Researcher: One glutamate stands out on this target. It sits in a loop between two helices, right beside an exposed phenylalanine, and several heavy-chain residues gather around it. Here are the sequences, numbered straight along each chain.
Target, a HEPN domain protein from Ferroglobus: MLAEEVERLRRRARSFLEAAEERLRAGSYDISCFLAEQAVQLYLKSVILEFSGEVPRTHSIRKLLSIMSNLLNVEFDFDRKELVFLEDAYIKARYLSSEYSEEDAKNAIATARRLMSVVDRARKEKS
Starting antibody, heavy then light: VH: EVQLVESGGGLVQPGGSLRLSCAASGFNMRFFAIHWVRQAPGKGLEWVARINLFQETTRYADSVKGRFTISADTSKNTAYLQMNSLRAEDTAVYYCSRPLSPDQKVTEVWGQGTLVTVSS VL: DIQMTQSPSSLSASVGDRVTITCRASQDIDDDLAWYQQKPGKAPKLLIYSASNLPSGVPSRFSGSRSGTDFTLTISSLQPEDFATYYCQQSFDSVYTFGQGTKVEIK

Predicted complex (target, then binder):
Amino acid sequence: MLAEEVERLRRRARSFLEAAEERLRAGSYDISCFLAEQAVQLYLKSVILEFSGEVPRTHSIRKLLSIMSNLLNVEFDFDRKELVFLEDAYIKARYLSSEYSEEDAKNAIATARRLMSVVDRARKEKS
Amino acid sequence: EVQLVESGGGLVQPGGSLRLSCAASGFNMRFFAIHWVRQAPGKGLEWVARINLFQETTRYADSVKGRFTISADTSKNTAYLQMNSLRAEDTAVYYCSRPLSPDQKVTEVWGQGTLVTVSS
Amino acid sequence: DIQMTQSPSSLSASVGDRVTITCRASQDIDDDLAWYQQKPGKAPKLLIYSASNLPSGVPSRFSGSRSGTDFTLTISSLQPEDFATYYCQQSFDSVYTFGQGTKVEIK
């Protein structure tokens, strides 16, 4: 039951990342950034659910990283500017007044992929 | 109990080399960043270097970049600071430390320090 | 690079005095500031983390606060064991930058 919920969240996170890559290819850069942020948020929530039994209510990537880091007892080193960029995409990419470039979308996807890879390795070593 | 113990300090001539050790116990060094911080006699604290073994990243202060190398051996739970091309201004007590992480509710751990004297 | 400007460089105070030490960051560092106490011949000891949080075992007379890029360590009633050097330290950019230190001396 818990393992099924965790795996559902992980599959959804991966699907959001794949969708972000497709939206990049389609030239929808704002949506691509948003989906990259959503992939990270869901992935972190899946790890927190796995190790604590609960899904946190916050949407802040930095807060989710802090919670997960404490649960795993692992110190992570992610670039703060990259994390803030992803966090901003959660809010700003949904509004028509925001402009995102192809480079922004590529960077958001790269950050998301890297973050999810590092976290995935940490959770596997701690499980 | 979490502990850090520095060793390897001593007297060395300018241009010489020295390797410091930071032996950790009570936690797995693979999952925490280890820092070196130094303090010259009568001076303040100066950050020197950091290693994150899990992510395989290192950082150095500009004052030591290219001369010092931080490394670690997880099988011995020990970090190292290789100091080359030493200068008189590198004379200091060298501490290793583990910063408060991940939630900073735990007290930070410092070793007792090891003295490095660079003098002819 | 982030610079931490600490003031004063030293002060003299009596037991029971309220002591305030200030640290200014050269840019926004969020709450990523710690305060340390160091006595001669000893390693630094953590007093405050995340600008205002008190670790277990640190006396409640120590407090920290933030206003923008200005950070303050306050000792509400100075005790004999509080005569030491105090450092602020930022960790915003994944390195440590220390202030120059403040020596608190007996009057």
């Amino acid at each position: 039951m818990l393992a099924e919920e965790v795996e559902r969240l992980r599959r959804r996170a991966r699907s959001f990342l794949e969708a972000a890559e497709e939206r990049l290819r389609a030239g929808s850069y704002d949506i691509s950034c948003f989906l990259a942020e959503q992939a990270v948020q869901l992935y972190l929530k899946s790890v927190i659910l796995e190790f604590s039994g609960e899904v946190p209510r916050t949407h802040s990537i930095r807060k989710l990283l802090s919670i997960m880091s404490n649960l795993l007892n692992v110190e992570f080193d992610f670039d703060r500017k990259e994390l803030v960029f992803l966090e901003d995409a959660y809010i700003k990419a949904r509004y028509l007044s925001s402009e995102y470039s192809e480079e922004d979308a590529k960077n958001a996807i790269a950050t998301a992929r890297r973050l999810m890879s590092v976290v995935d390795r940490a959770r596997k070593e701690k499980s | 109990e979490v502990q850090l113990v520095e060793s390897g300090g001593g007297l060395v001539q300018p241009g010489g080399s020295l390797r410091l050790s930071c032996a950790a116990s009570g936690f797995n060094m693979r999952f925490f960043a280890i820092h070196w911080v130094r303090q010259a006699p009568g001076k303040g604290l100066e950050w020197v270097a950091r290693i994150n073994l899990f992510q395989e990243t290192t950082r150095y202060a500009d004052s030591v970049k290219g001369r010092f190398t931080i490394s670690a051996d997880t099988s011995k739970n020990t970090a190292y600071l290789q100091m080359n091309s030493l200068r008189a201004e590198d004379t200091a007590v060298y501490y290793c430390s583990r910063p408060l992480s991940p939630d900073q509710k735990v007290t930070e751990v410092w070793g007792q320090g090891t003295l490095v004297t660079v003098s002819s | 690079d982030i610079q931490m400007t600490q003031s004063p460089s030293s002060l003299s105070a009596s037991v029971g005095d309220r002591v305030t030490i200030t640290c200014r960051a050269s840019q926004d560092i969020d709450d990523d500031l710690a305060w340390y106490q160091q006595k001669p011949g000893k390693a630094p000891k953590l007093l405050i983390y995340s600008a205002s949080n008190l670790p277990s075992g640190v006396p409640s007379r120590f407090s920290g606060s933030r206003s923008g890029t200005d950070f303050t360590l306050t000792i509400s009633s100075l005790q004999p064991e509080d005569f030491a050097t105090y450092y602020c330290q930022q960790s915003f950019d994944s390195v440590y930058t220390f202030g120059q230190g403040t020596k608190v001396e007996i009057k």
What does the parent do there?

Modeller: The glutamate is Glu75, in the loop running from Asn73 to Phe78. Heavy Phe31 and Ala33 bond to it through their backbones, and heavy Asn52 reaches its backbone with a side chain. Beside it, heavy Arg50 pairs with Asp77. Heavy Phe54 covers the helix residues Val118, Arg121 and Ala122, while the light chain faces the basic Arg80. Poses and rankings alike come from a computational model that judges predicted interfaces; nothing here is measured.

Researcher: Step 1 is a single change in CDR-H2, heavy R50D. What is at stake?

Modeller: Arg50 forms a salt bridge with the target's Asp77. The change is predicted to be severely damaging, so the parent stays. The model no longer finds a placement it trusts, so there are no new contacts to read. The likely reason is charge: Asp50 would set a negative group against another negative group.

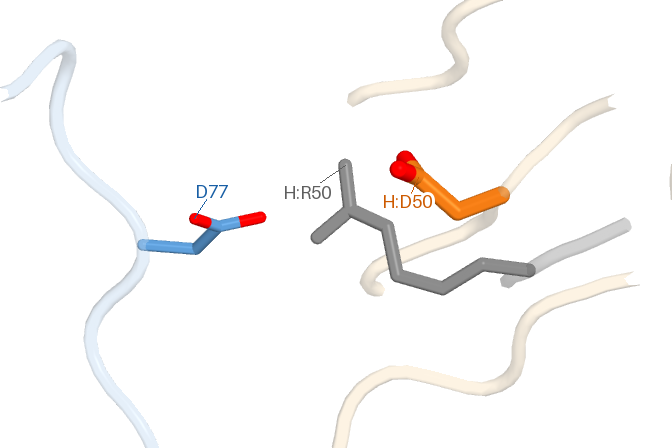
Close-up of heavy R50D near the target's Asp77, with the old side chain in gray, the new one in orange and the target in blue. Here and below, any dashes link polar atoms that lie close in one sampled model; the text follows the consensus of the predictions, so the two can differ.

Researcher: Step 2 pairs heavy R30I in CDR-H1 with heavy F54G in CDR-H2. What do the old residues touch?

Modeller: Arg30 has a salt bridge with Glu125, though it also sits near the like-charged Arg121. Phe54 lies over Val118, Arg121 and Ala122, and its backbone bonds to Arg121. Together the changes far underperform the parent in silico, and they are dropped. Again the pose is not reliable. Glycine has no side chain to cover that helix, which probably hurts, but the pair doesn't show how much each change matters.

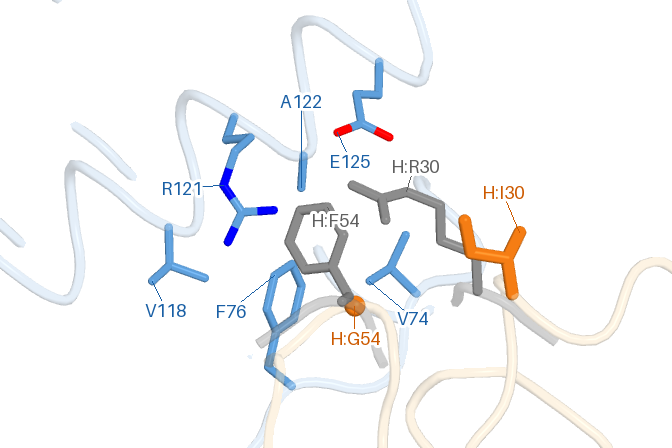
Heavy R30I and F54G laid onto the earlier pose, near Val74, Phe76, Val118, Arg121, Ala122 and Glu125.

Researcher: Step 3 joins heavy F32H in CDR-H1 with heavy Q55E in CDR-H2.

Modeller: Phe32 rests on Asn73. Gln55 lies along Phe76, Asp77 and Val118, and its side chain bonds to the backbone of Asp77. Predicted binding is reduced, so the parent is kept. Glu55 holds all of those contacts and even adds a salt bridge with Arg114, whereas His32 only grazes Asn73 and Glu75. The weaker contact at position 32 may be the cost, though the two changes are not separated.

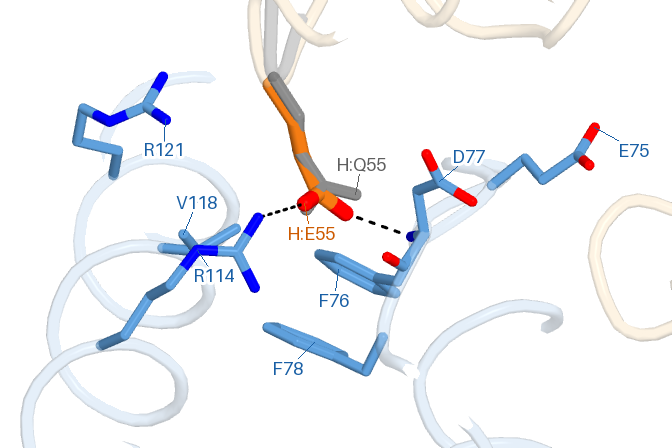
Close-up of heavy Q55E among Glu75, Phe76, Asp77, Phe78, Arg114, Val118 and Arg121.

Researcher: Step 4 makes three changes in CDR-H3: heavy S101L, P102K and Q104P.

Modeller: Ser101 and Gln104 have no lasting contact with the target, and Pro102 just brushes Ser69, Asn70, Asn73 and Val74. Predicted binding is essentially unchanged, and the parent carries on without them. Leu101 now leans on Asn73 and Glu75, and the backbone of Lys102 bonds to Asn70. Lys102 also comes close to Arg80, and that like charge may offset the gains.

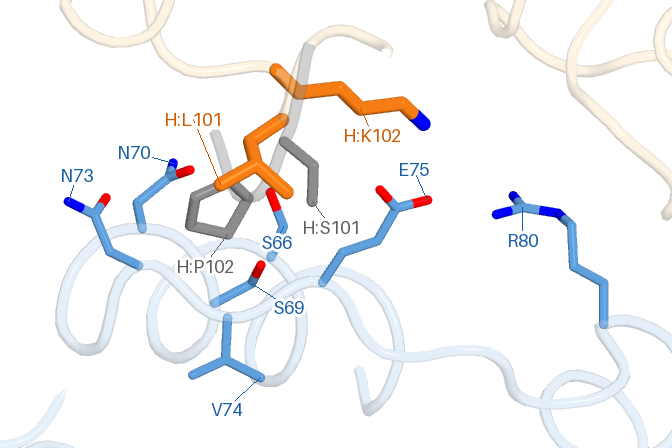
Close-up of heavy S101L and P102K near Ser66, Ser69, Asn70, Asn73, Val74, Glu75 and Arg80.

Researcher: Step 5 is heavy F54A, alone.

Modeller: This is the same Phe54, lying over Val118, Arg121 and Ala122. By itself the change is predicted to be strongly harmful, and the parent stands. No trustworthy pose comes back. Alanine is probably too small to fill the space the ring occupies, and here no second change shares the blame.

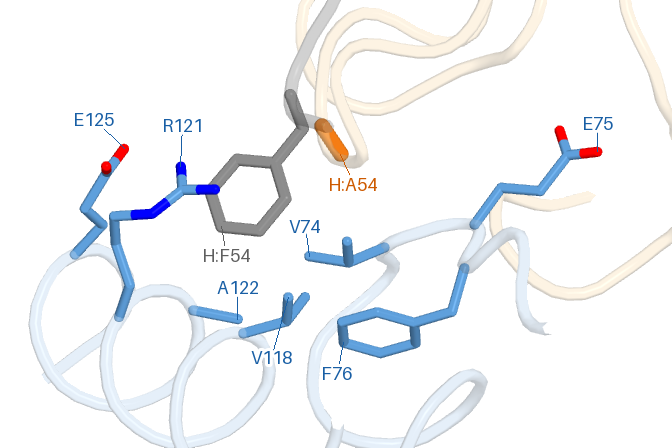
Heavy F54A laid onto the earlier pose, near Val74, Glu75, Phe76, Val118, Arg121, Ala122 and Glu125.

Researcher: Step 6 combines heavy N52E in CDR-H2 with light D30F in CDR-L1.

Modeller: Asn52 bonds to the backbone of Glu75, and light Asp30 has a salt bridge with Arg80. The pair is expected to be a far weaker binder, so neither change is kept. The antibody settles in a different pose: Glu52 loses its contact, and light Phe30 lies on Met1, Glu4 and Glu5 instead. Phenylalanine cannot offer Arg80 a negative charge, which may contribute, but the blame can't be divided.

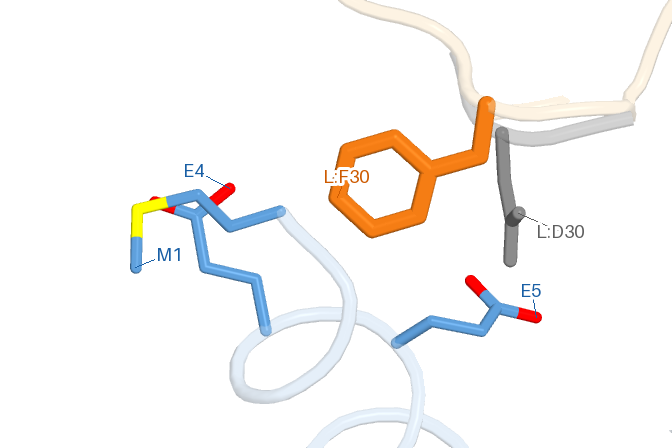
Close-up of light D30F near Met1, Glu4 and Glu5.

Researcher: Step 7 is a single conservative change in CDR-H3, heavy K105R.

Modeller: Lys105 has no lasting contact with the target. The change is predicted to be helpful, and Arg105 becomes part of the parent. It now lies against Arg80, even though both are positive. Arginine's broad, flat end group probably gives it more surface to rest there than lysine has, enough to outweigh the like charge.

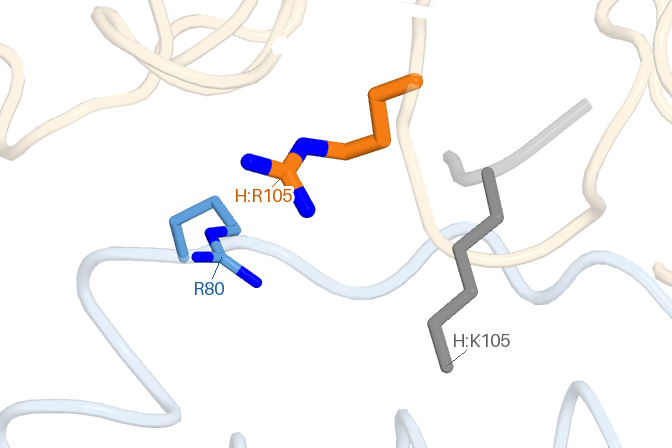
Close-up of heavy K105R beside Arg80.

Researcher: Step 8 works from that new parent, with heavy F54L and heavy R105E.

Modeller: Phe54 still covers Val118, Arg121 and Ala122, and Arg105 rests on Arg80. The double change is predicted to be highly damaging and goes no further. The model cannot place the antibody with confidence. Leucine is greasy but has no aromatic ring, which may matter at position 54. Glu105 could equally be involved, so neither is blamed alone.

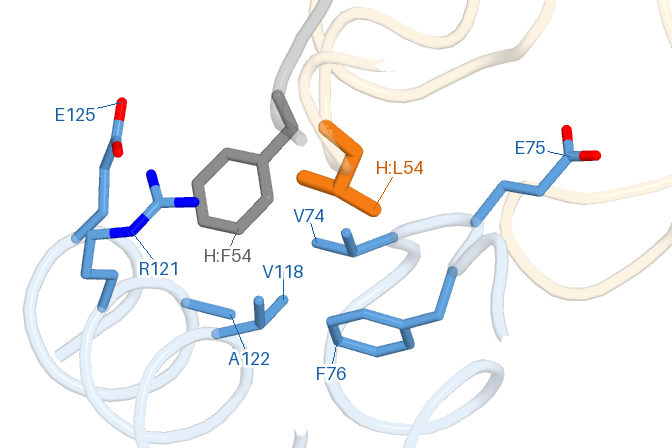
Heavy F54L laid onto the earlier pose, near Val74, Glu75, Phe76, Val118, Arg121, Ala122 and Glu125.

Researcher: Step 9 has heavy A33N in CDR-H1, with S101I and P102K in CDR-H3.

Modeller: Ala33 reaches Glu75 only through its backbone. Ser101 skims Asn70, while Pro102 bonds to Ser69 through its backbone and rests on Asn73 and Glu75. The trio is predicted to be tolerated, with no real gain, so the parent is unchanged. Asn33 keeps the backbone bond and adds side-chain bonds to Glu75 and the backbone of Phe76. Ile101 touches nothing lasting, Lys102 bonds to Asn73, and heavy Asp103 loses Ser66. Gains and losses may simply cancel.

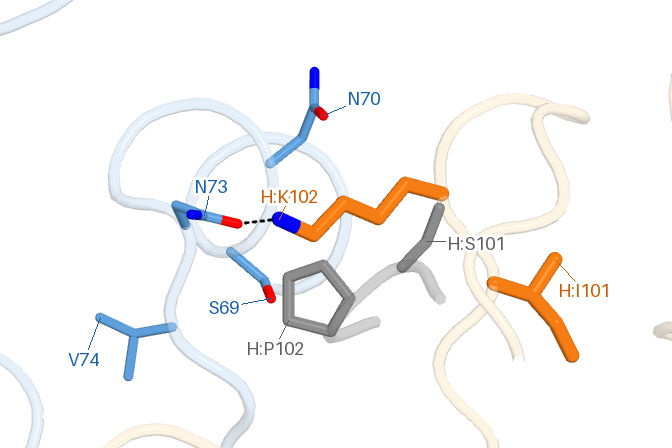
Close-up of heavy S101I and P102K near Ser69, Asn70, Asn73 and Val74.

Researcher: Step 10 is heavy D103I, also in CDR-H3 and on its own.

Modeller: Asp103 hydrogen-bonds to Ser66 and Asn70, two polar helix residues, and rests against both. The change underperforms in silico, and Asp103 stays. Ile103 lies on Leu65 and bonds to Ser66 only through its backbone. Neighbouring Gln104 picks up Asn70 and Glu75, but Pro102 loses Ser69 and Asn73. An oily side chain cannot replace aspartate's hydrogen bonds, which is the likely reason.

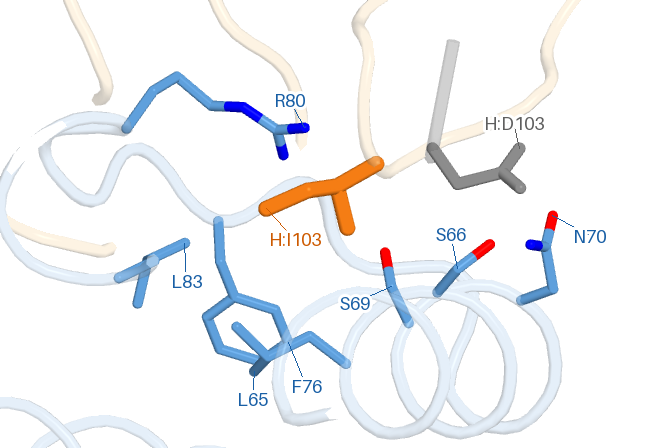
Close-up of heavy D103I near Leu65, Ser66, Ser69, Asn70, Phe76, Arg80 and Leu83.

Researcher: Step 11 pairs heavy F31H with heavy Q55Y.

Modeller: Phe31 lies over Val74, Glu125 and Lys126 and shares a backbone-to-backbone bond with Glu75. Gln55 lies along Phe76, Asp77 and Val118 and bonds to the backbone of Asp77. Predicted binding is reduced, so both originals remain. His31 turns to Asn73 and keeps only the backbone bond to Glu75. Tyr55 adds Arg121 but trades its bond at Asp77 for one at Val118, and Arg50 moves from Asp77 to Asp79. Polar histidine probably suits Val74 less well, though Tyr55 may share the cost.

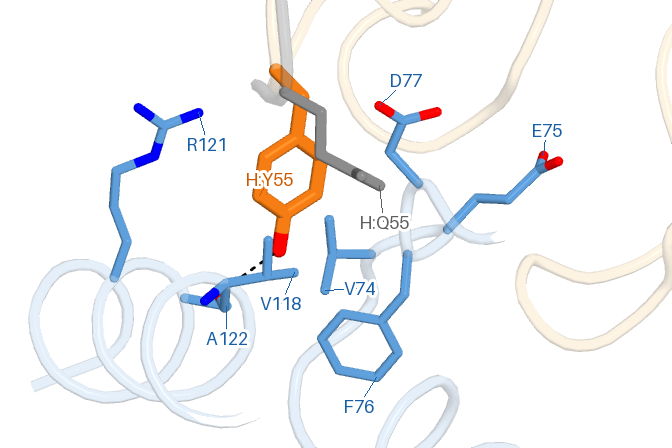
Close-up of heavy Q55Y near Val74, Glu75, Phe76, Asp77, Val118, Arg121 and Ala122.

Researcher: Step 12 moves to the light chain: S52D in CDR-L2 and F92W in CDR-L3.

Modeller: Light Ser52 has no lasting contact, and light Phe92 rests on Arg80 and Lys81. This pair outperforms the parent in silico, and both changes are carried forward. Asp52 still touches nothing steadily. Trp92 keeps Arg80 and Lys81 and adds Val84, while heavy Thr57 loses a bond to Asp77. Tryptophan's larger ring system plausibly explains the added contact, but the pair leaves the credit unsettled.

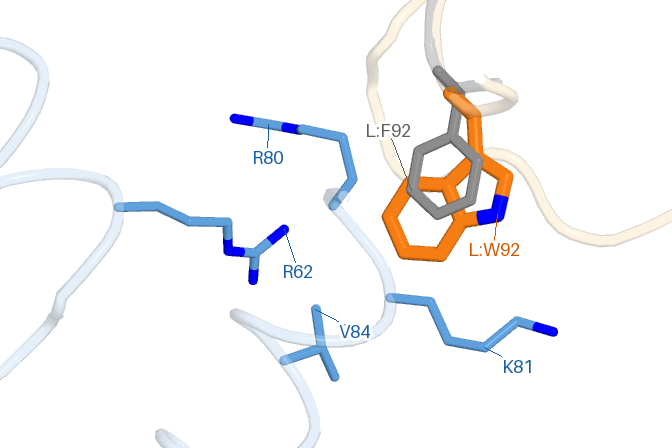
Close-up of light F92W near Arg62, Arg80, Lys81 and Val84.

Researcher: Step 13 is light D32N in CDR-L1.

Modeller: Light Asp32 forms a salt bridge with Arg80. The change is expected to give a weaker binder, and the aspartate is retained. Asn32 only skims Arg80. The two side chains are nearly the same size, so the missing negative charge is the likely cause.

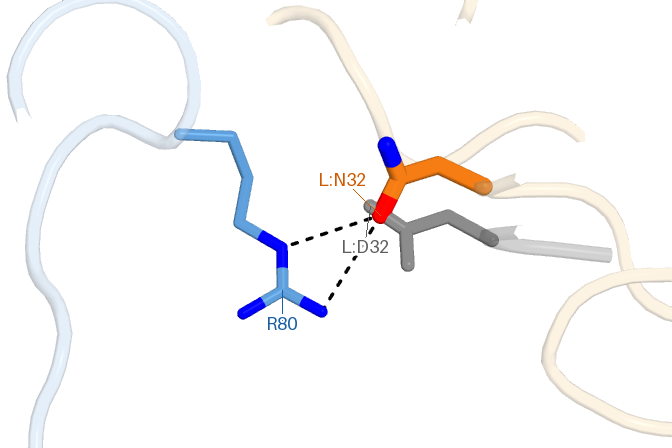
Close-up of light D32N beside Arg80.

Researcher: Step 14 has three heavy-chain changes: A33N, F54H and L100N.

Modeller: Ala33 bonds to Glu75 by its backbone, Phe54 covers Val74, Val118, Arg121 and Ala122, and Leu100 touches nothing lasting. Predicted binding is improved, so all three join the parent. Asn33 again adds a side-chain bond to Glu75. His54 leaves the helix for Val74 and Phe76, and bonds to the backbone of Glu75. Asn100 stays out of contact. Histidine is both aromatic and polar, so it can plausibly do both jobs, but no single change earns the credit.

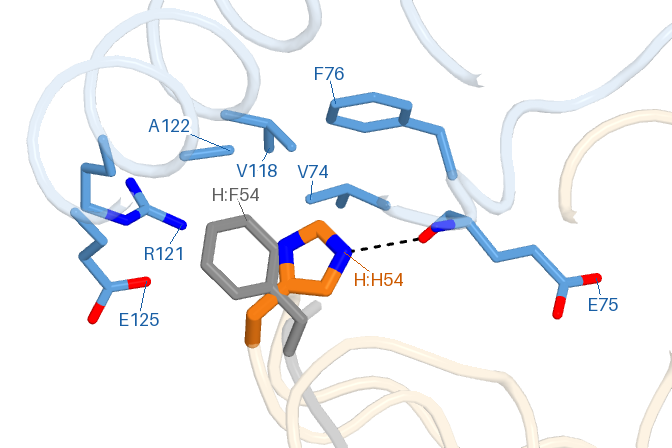
Close-up of heavy F54H near Val74, Glu75, Phe76, Val118, Arg121, Ala122 and Glu125.

Researcher: Step 15 changes three heavy positions of this parent: R50G, Q55S and R105E.

Modeller: Arg50 pairs with Asp77, Gln55 spans Phe76, Asp77 and Val118, and Arg105 rests on Arg80. The trio is predicted to be extremely harmful and is rejected. No dependable pose emerges. Glycine cannot supply the positive charge that Asp77 meets in the parent, a probable part of the loss, but the three effects are tangled.

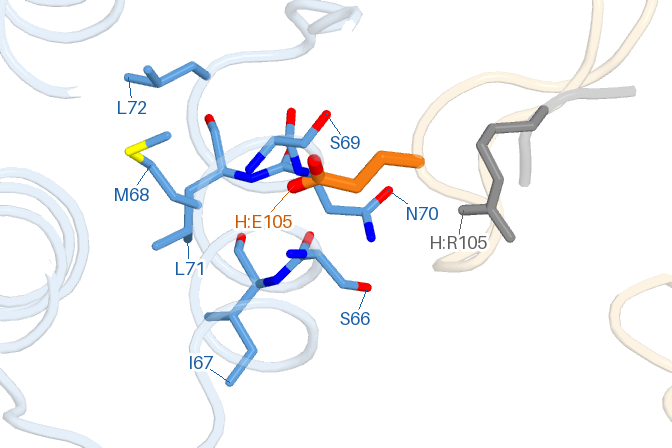
Heavy R105E laid onto the earlier pose, near Ser66, Ile67, Met68, Ser69, Asn70, Leu71 and Leu72.

Researcher: Step 16 spans both chains: heavy F31G, heavy D103L and light D93E.

Modeller: Phe31 lies over Val74, Glu125 and Lys126, Asp103 bonds to Ser66 and Asn70, and light Asp93 has a salt bridge with Lys81. Together the changes are expected to make a much weaker binder, and the parent holds. Gly31 keeps only its backbone bond to Glu75. Leu103 rests on Ser66 and bonds to Asn70 through its backbone, and light Glu93 loses Lys81 despite having the same charge. Losing the side chain at 31 probably hurts, but so may the others.

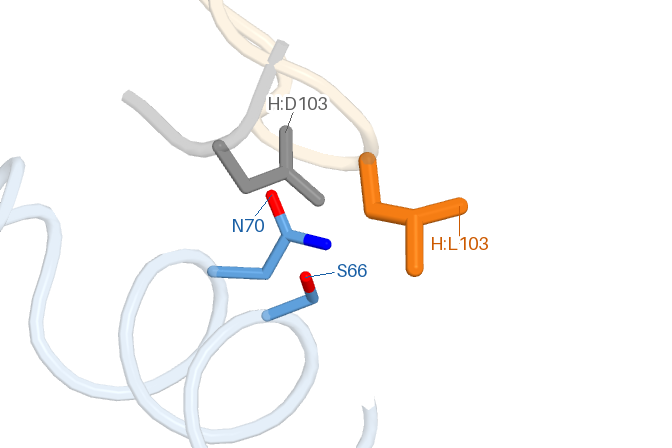
Close-up of heavy D103L near Ser66 and Asn70.

Researcher: Step 17 is heavy F31L with heavy F32Y, neighbours in CDR-H1.

Modeller: Phe31 covers Val74, Glu125 and Lys126, and Phe32 rests on Asn73. The pair underperforms in silico, and the parent is retained. Leu31 keeps the backbone bond to Glu75 but not the side-chain contacts, and Tyr32 merely grazes Asn73 and Glu75. His54 also swings towards Arg121 and Ala122. Leucine is greasy without being aromatic, which may not be enough at position 31.

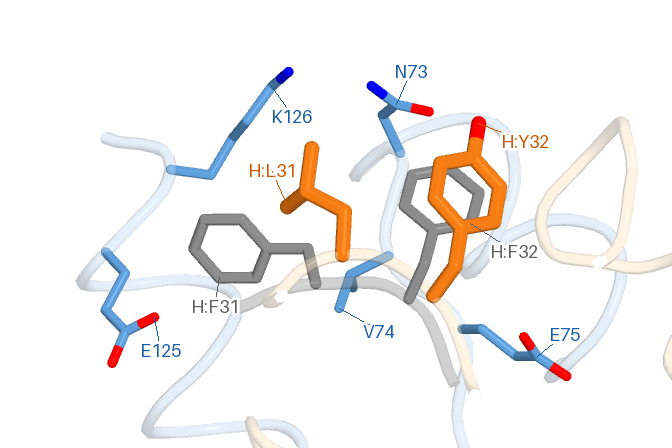
Close-up of heavy F31L and F32Y near Asn73, Val74, Glu75, Glu125 and Lys126.

Researcher: Which design comes out on top?

Modeller: The parent set at step 14. It carries heavy A33N, F54H, L100N and K105R, with light S52D and F92W, and is expected to be a much stronger binder than the starting antibody.
Final antibody, heavy then light: VH: EVQLVESGGGLVQPGGSLRLSCAASGFNMRFFNIHWVRQAPGKGLEWVARINLHQETTRYADSVKGRFTISADTSKNTAYLQMNSLRAEDTAVYYCSRPNSPDQRVTEVWGQGTLVTVSS VL: DIQMTQSPSSLSASVGDRVTITCRASQDIDDDLAWYQQKPGKAPKLLIYSADNLPSGVPSRFSGSRSGTDFTLTISSLQPEDFATYYCQQSWDSVYTFGQGTKVEIK

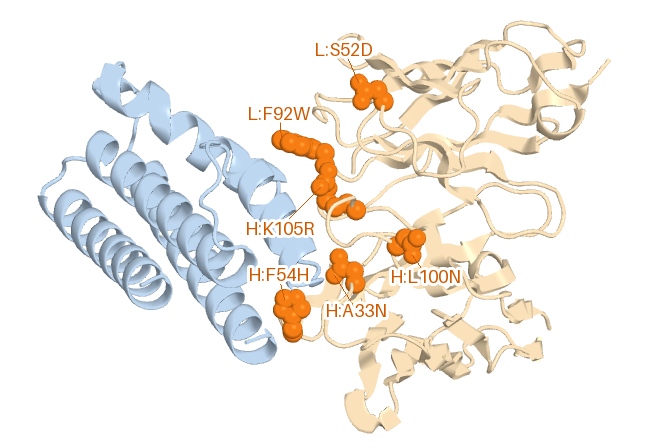
The whole final complex, with the target in pale blue, the antibody in pale orange and the side chains that differ from the start as orange spheres.

Researcher: So what does this target want from a binder?

Modeller: The predictions favor matching charges first. Heavy 50 wants a positive side chain for Asp77: aspartate alone is strongly damaging there, and glycine fails in company. Light 32 wants a negative one for Arg80, since even asparagine costs binding.

Heavy 54 wants an aromatic ring. Alanine fails alone, and glycine and leucine fail in combinations. Histidine appears in an improved design, but only alongside two other changes. Heavy 103 wants aspartate for Ser66 and Asn70; isoleucine is worse alone, and leucine sits in a losing trio.

Around Arg80, heavy Arg105 is predicted to help on its own, while glutamate there appears only in failing combinations. Light Trp92 looks promising, though it arrives with S52D. Asn33 gives Glu75 an extra bond, but it is neutral in one set and part of a gain in another.

More tentatively, keep phenylalanine at heavy 31 and 32 and glutamine at heavy 55. Every replacement tried there loses, but always with a partner change. Heavy 101 and 102 seem more forgiving: the sets that alter them come out level. Above all, avoid small side chains at heavy 54 and a negative charge facing Asp77.